Researcher: The target is an ABC transporter ATPase from Lutimonas: MMVSLQDMGPESKVYIFPSSRKFYTDELPVLEKKALKFCKEFKGVKTFFELRYGRFLVFIVSELTVLDLDQHNQLITFIQDLEKEFQLVLLDKVNVSFKQGEYVQMKEIPDFKKLIKNKGVSVKTVVFDHMINTKYEYENAWEMPAGQSWLAHFFN

The starting design is a 68-residue minibinder: SSEIEREIEEAEEAIEQGKGPLEVRQEIRRLVAFAVRNGSDTEEAERIIERLMELYRRAVAVIRRQNQ

Backbone model:
Amino acid sequence: MMVSLQDMGPESKVYIFPSSRKFYTDELPVLEKKALKFCKEFKGVKTFFELRYGRFLVFIVSELTVLDLDQHNQLITFIQDLEKEFQLVLLDKVNVSFKQGEYVQMKEIPDFKKLIKNKGVSVKTVVFDHMINTKYEYENAWEMPAGQSWLAHFFN
Amino acid sequence: SSEIEREIEEAEEAIEQGKGPLEVRQEIRRLVAFAVRNGSDTEEAERIIERLMELYRRAVAVIRRQNQ
Repeated sequence: MMVSLQDMGPESKVYIFPSSRKFYTDELPVLEKKALKFCKEFKGVKTFFELRYGRFLVFIVSELTVLDLDQHNQLITFIQDLEKEFQLVLLDKVNVSFKQGEYVQMKEIPDFKKLIKNKGVSVKTVVFDHMINTKYEYENAWEMPAGQSWLAHFFN
Repeated sequence: SSEIEREIEEAEEAIEQGKGPLEVRQEIRRLVAFAVRNGSDTEEAERIIERLMELYRRAVAVIRRQNQ
């Protein structure tokens, strides 16, 4: 069942799926239609969906702190169907996501460290903490300057 | 430390049991962040991070098999 983000409590569970590529502009209406249909059909669970920066699929679920196995499978199936339809990866390795100008970039940790050494990023670079779990954390701690983030030690 | 090694073992067991695979994926991400925060520039920390990346791949493999 689709609800507004405002109607979800601060401890609502957040699932973030970074995409291997940005969704093309002409893909957005199809993606939004499919996500809305999934949320409406995700019975027994209040849900919210958004796509951030054209790259991050964000699903927020309320009234459950942990999805049961059947609910996990429904979400996983939906994500894998999106991967197939749009020819991209949403279940990928742990990467560093960060802003570079108007765009989001993703690098593996060793490559991000190389960018630090080459001064391609700095303590002011906005990075993403995909380890957040709750709506409160999503709203307050998902994006932050690298120097204040889980990556801060790399800049010492 | 012995605490992160214990948490790695718990994550391995959760992968084998197949319980809450999205939650296991998220826990491994948190363990990576913890390892980065607390020892990112030592050889031991690098080994721990590599171990966690392998566990993450295994957790994703479990997720992908559930859609067979």

Where do they meet?

Modeller: Binder helices 2 and 3 cover a surface including target Tyr15, Phe17, Ile76, Leu91, Val94, Met131 and Trp150, with salt bridges to target Lys13, Glu83 and Lys113. All structures and outcomes here are computed, not measured.

Researcher: Binder Leu22 sits against target Tyr15, Phe17, His72, Leu75 and Ile76, while binder Tyr56 hydrogen-bonds to target Asp92's backbone. Is L22I with Y56K better, worse or tied?

Modeller: Predicted far worse, with no reliable placement on the target. Isoleucine's branching near the backbone may fit the pocket poorly, though either edit could be responsible.

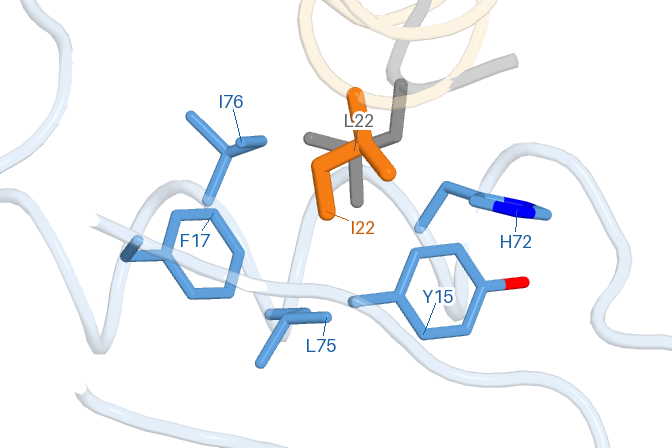
L22I (old side chain gray, new orange) among target Tyr15, Phe17, His72, Leu75 and Ile76 (blue). Only one of the repeated predictions is pictured each time, with dashes for its possible hydrogen bonds; only those that persist from model to model count as bonds in the text.

Researcher: Binder Arg30 grazes target Met131, and binder Val60 rests on target Leu91. Do R30Q and V60I diminish binding?

Modeller: Yes, predicted binding is greatly diminished. No convincing complex forms; the extra methyl group might crowd target Leu91.

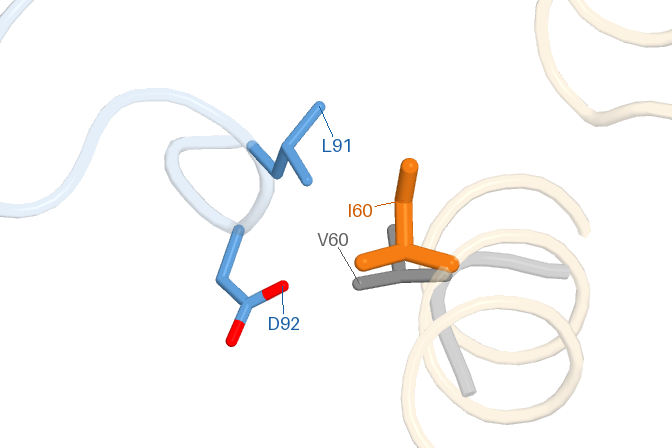
V60I beside target Leu91 and Asp92.

Researcher: What happens with R30H and V60E at those same positions?

Modeller: Modelled binding deteriorates, and placement is uncertain. Glutamate's charge probably suits target Leu91 poorly, but both designs also lose binder Arg30.

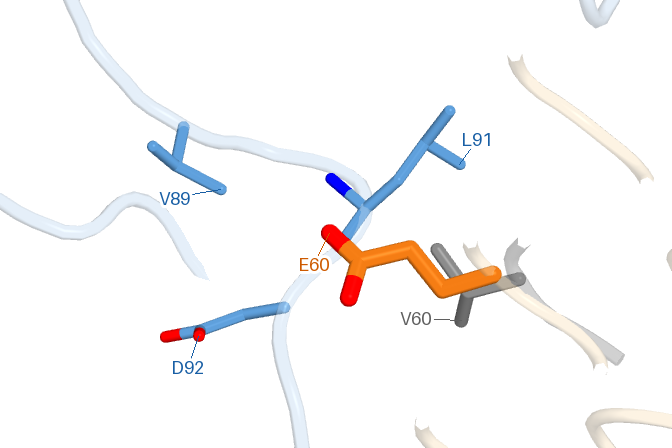
V60E beside target Val89, Leu91 and Asp92.

Researcher: Binder Gln26 hydrogen-bonds to the target backbone at His130, Met131 and Ile132; binder Arg64 pairs with target Glu83. How would L22F, Q26N, V60I and R64L shift binding?

Modeller: It is expected to weaken sharply. Without a dependable structure, I can only infer that asparagine falls short and the salt bridge is missed.

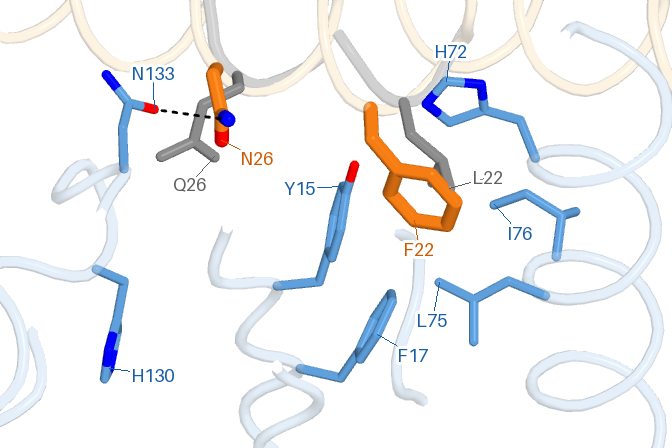
L22F and Q26N near target Tyr15, Phe17, His130 and Asn133.

Researcher: Binder Glu23 bonds with target Lys13 and Tyr15, and binder Arg37 lies against target Trp150. Would E23H, R30V, R37N and Y56H hurt?

Modeller: Yes, they're predicted to hurt badly, leaving no clear docking. Losing the negative charge facing target Lys13 may contribute.

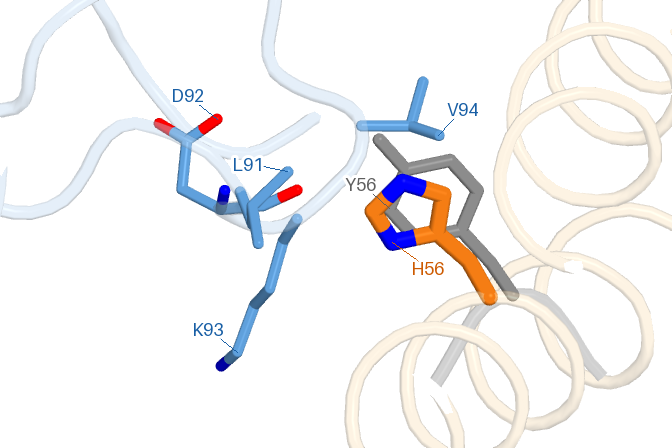
Y56H beside target Leu91, Asp92, Lys93 and Val94.

Researcher: Returning to the pocket and the bond to target Asp92, how would you tag L22Y with Y56V?

Modeller: Worse, by prediction, with unresolved contacts. Tyrosine may overfill the pocket, and valine's side chain cannot hydrogen-bond.

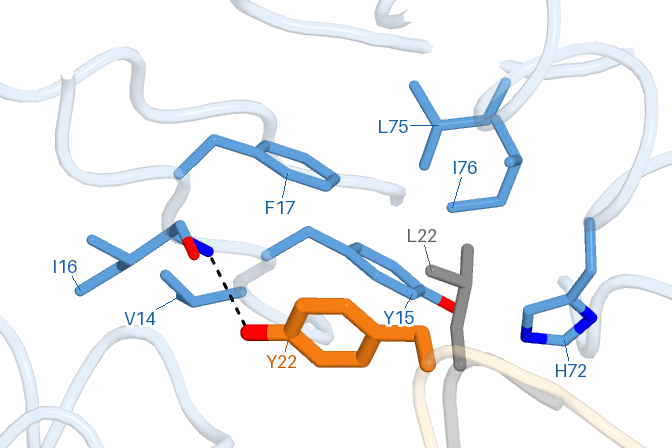
L22Y among target Tyr15, Phe17, His72 and Ile76.

Researcher: Binder Gly20 brushes target His72; binder Ala33 nestles against target Met131 and Trp150. Is binding diminished by G20L, Q26D, A33P and R64Y?

Modeller: Yes, severely in the prediction, which settles on no arrangement. Proline may disrupt helix 2, and tyrosine cannot replace arginine's salt bridge.

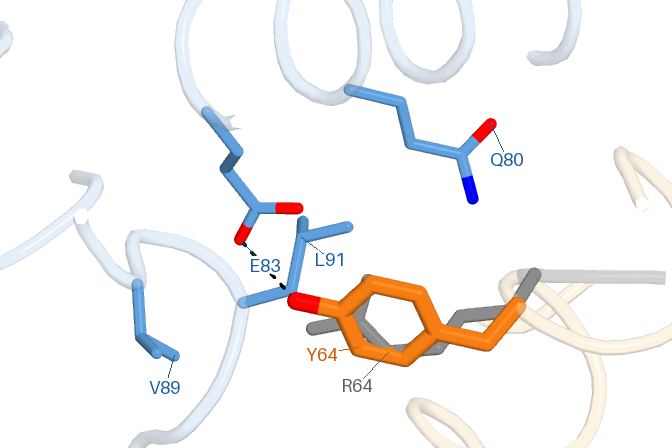
R64Y near target Gln80, Glu83 and Leu91.

Researcher: Binder Pro21 contacts target His72, binder Asp41 skims target Lys113 and His153, and binder Glu46 pairs with that lysine. What happens with P21L, D41N, E46D and Y56N?

Modeller: Predicted binding improves, and all four edits enter the baseline. Binder Leu21 has no stable contact, but binder Asn41 hydrogen-bonds to target Lys113 and meets Phe154. Binder Asp46 keeps the salt bridge, and binder Asn56 keeps the bond to target Asp92, so that bond needs no aromatic ring. Binder Arg25 also moves from target Ile16 and Phe17 to Leu91 and Asp92. Better polar pairing may explain the gain, but no edit is isolated.

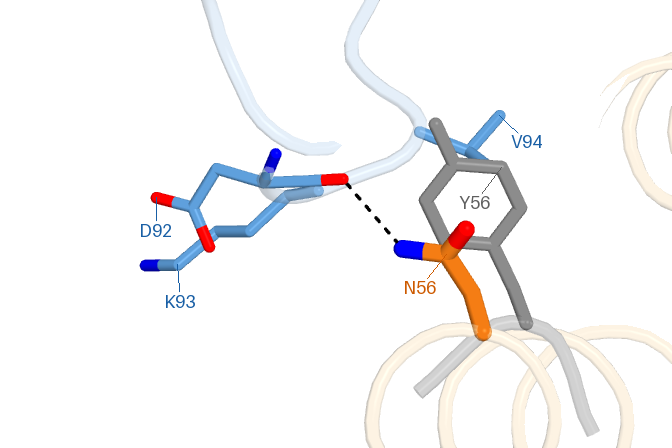
Y56N beside target Asp92, Lys93 and Val94.

Researcher: In this baseline, binder Arg57 has no lasting contact, and binder Ile63 lightly touches target Ile76, Gln80 and Leu91. How would R57K with I63A shift binding?

Modeller: It is predicted to weaken. Binder Lys57 still has no partner, Ala63 no longer reaches target Leu91, and binder Arg25 loses its bond to target Asp92. Despite new contacts elsewhere, isoleucine's bulk may be missed.

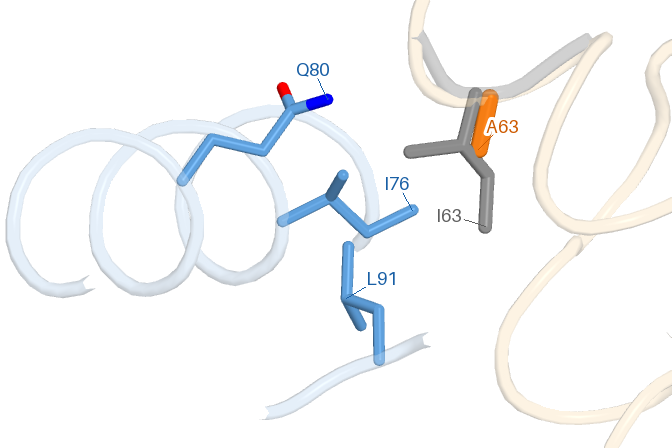
I63A near target Ile76, Gln80 and Leu91.

Researcher: Binder Gln26 now also bonds to target Asn133, and binder Arg37's backbone to target His153. Would L22F, R25K, Q26L and R37Y hurt?

Modeller: Yes, a large loss is predicted. Binder Phe22 loses target Leu75, and binder Tyr37 leaves target Trp150 while keeping His153. Binder Lys25 and Leu26 make only glancing contacts, so lost hydrogen bonds are a plausible cause.

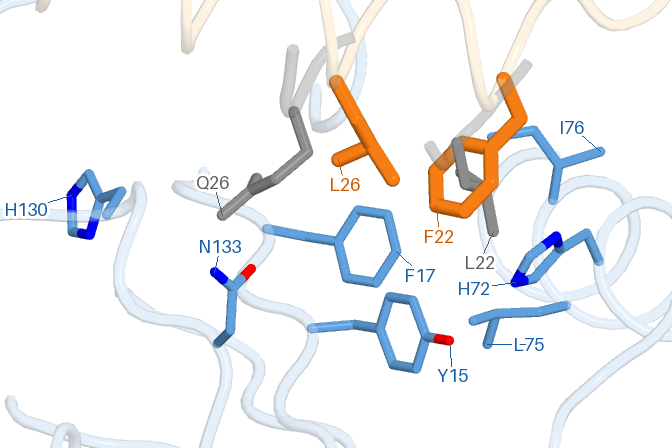
L22F and Q26L near target Phe17, Leu75, His130 and Asn133.

Researcher: Binder Gly20 now lacks a regular partner, and binder Val32 touches target Val94. Is G20R with V32F better, worse or tied?

Modeller: Far worse, as modelled. Binder Arg20 bonds to target Leu67's backbone and meets His72, while binder Phe32 adds target Ile109 and Trp150. However, packing against target His130 and Met131 is reduced, perhaps because the ring displaces helix 2.

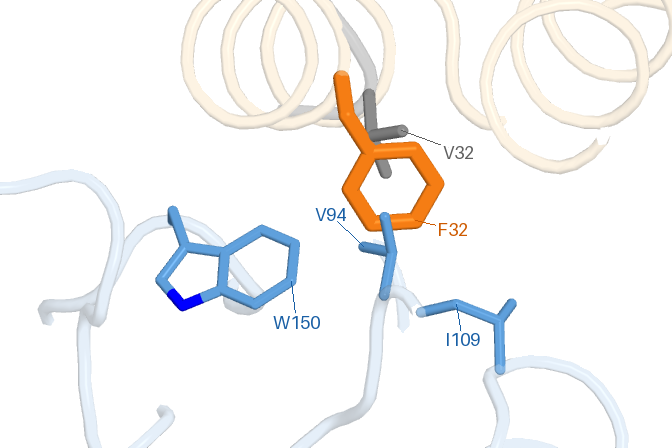
V32F among target Val94, Ile109 and Trp150.

Researcher: Binder Ile28 grazes target Val94; binder Arg37, Asn41 and Arg64 engage target Trp150, Lys113 and Glu83, respectively. Do I28T, R37Q, N41A and R64H diminish binding?

Modeller: Yes, computed binding falls steeply, with no trustworthy placement. Removing polar links at both ends of the interface may be why.

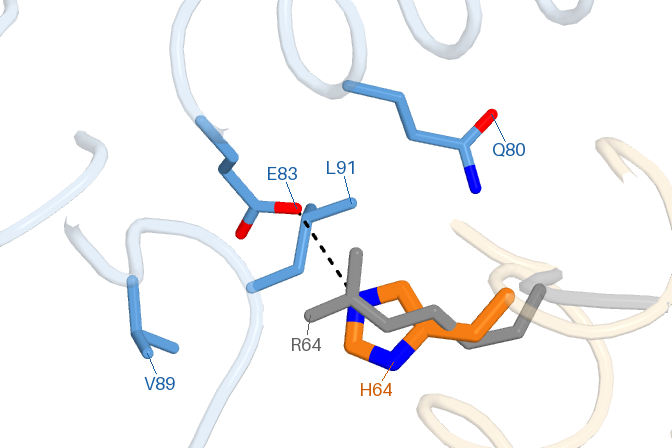
R64H near target Gln80, Glu83 and Leu91.

Researcher: Binder Glu23 pairs with target Lys13, while binder Arg25, Val60 and Ile63 surround target Leu91. What happens with E23A, R25Y, V60E and I63A?

Modeller: Predicted binding deteriorates greatly. The contacts are uncertain, but deleting a salt bridge and placing charge beside leucine could both cost.

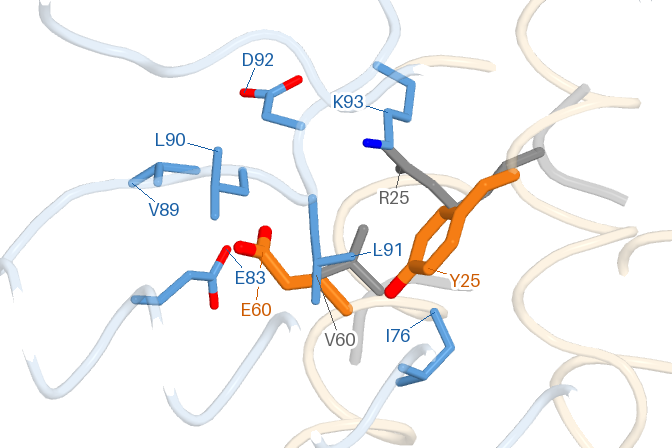
R25Y and V60E near target Ile76, Leu91 and Asp92.

Researcher: Neither Gly20 nor Glu50 of the binder holds a steady contact. How would G20R with E50A shift binding?

Modeller: It is predicted to strengthen greatly, and both edits join the baseline. Binder Arg20 hydrogen-bonds to target Leu67's backbone, and binder Lys19 settles against target Leu69, plausibly anchoring the loop. Binder Ala50 has no partner but might favor the helix. The result suggests V32F was the liability in the earlier G20R design.

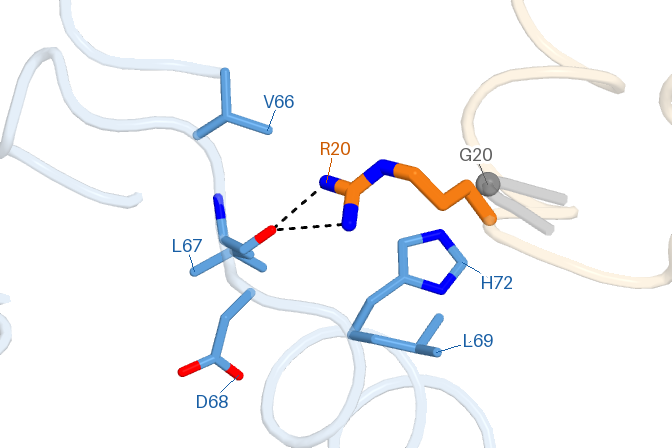
G20R near target Leu67, Leu69 and His72.

Researcher: Binder Arg30 only brushes target Met131, as binder Ile63 does target Ile76, Gln80 and Leu91. Would R30A with I63V hurt?

Modeller: Yes, it's predicted to hurt a lot. Binder Ala30 still brushes its partner, while Val63 loses target Leu91. Binder Glu23 loses its bonds to target Lys13 and Tyr15, and binder Lys19 leaves target Leu69. The small local changes don't readily explain this.

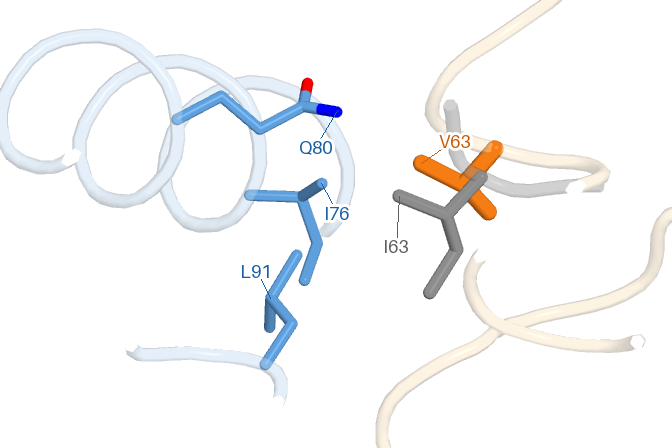
I63V near target Ile76, Gln80 and Leu91.

Researcher: Binder Val36 rests on target Trp150 and Phe154; binder Arg20, Leu22 and Val32 hold target Leu67, the pocket and Val94. How would you tag R20I, L22M, V32I and V36S?

Modeller: Predicted far worse. Binder Ile20 trades the hydrogen bond for packing against target Leu69 and His72, and binder Met22 misses target Leu75. Binder Ile32 adds target Met131 and Trp150, and binder Ser36 bonds to that tryptophan's backbone but loses target Phe154. The additions apparently cannot replace the lost anchors.

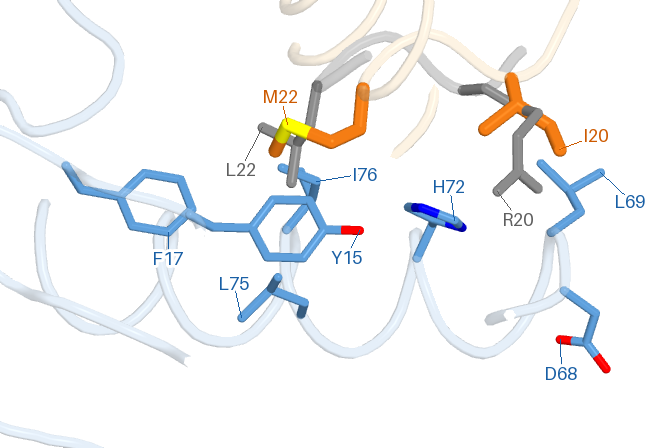
L22M and R20I near target Phe17, Leu69, His72 and Leu75.

Researcher: Binder Glu23 bonds to target Lys13 and Tyr15, and binder Arg25 to target Asp92. Is binding diminished by E23Y with R25N?

Modeller: Yes, a large drop is expected, and no credible complex emerges. Tyrosine lacks the charge, and asparagine probably lacks the reach.

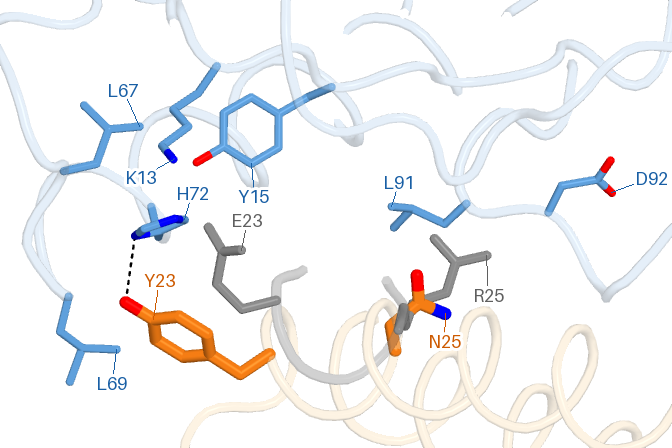
E23Y and R25N near target Lys13, Tyr15, Leu91 and Asp92.

Researcher: Which design is best overall?

Modeller: The one carrying G20R, P21L, D41N, E46D, E50A and Y56N, predicted to be far better than the start, with a confidently modelled interface: SSEIEREIEEAEEAIEQGKRLLEVRQEIRRLVAFAVRNGSNTEEADRIIARLMELNRRAVAVIRRQNQ

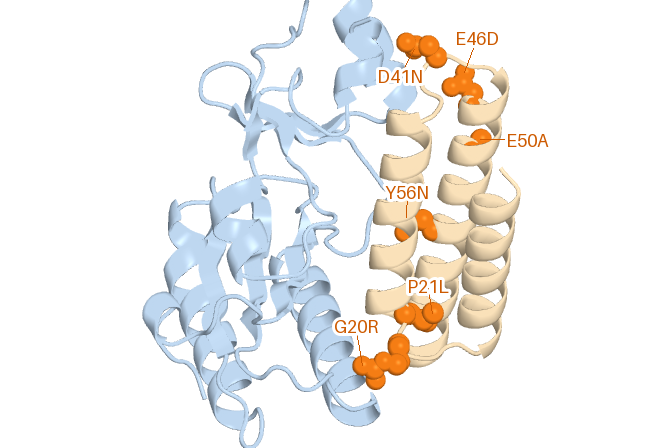
The final complex, with target pale blue, binder pale orange and side chains differing from the start as orange spheres.

Researcher: What does this target want from a binder?

Modeller: The predictions favor a modestly sized nonpolar center: binder Leu22 in the pocket around target Phe17, binder Val32 and Met53 on target Val94, binder Ala33 and Val36 on target Trp150, and binder Val60 on target Leu91.

Around it, they favor side chains that hydrogen-bond to target backbone: binder Arg20 to target Leu67, binder Arg25 and Asn56 to target Asp92, and binder Gln26 to target His130 through Ile132. Binder Glu23, Asp46 and Arg64 complement the charges of target Lys13, Lys113 and Glu83, respectively.

They disfavor designs that replace binder Leu22, put a ring at position 32 or charge at 60, shorten Ile63, or strip those polar links. Because the edits come in groups, each single-position preference remains an inference.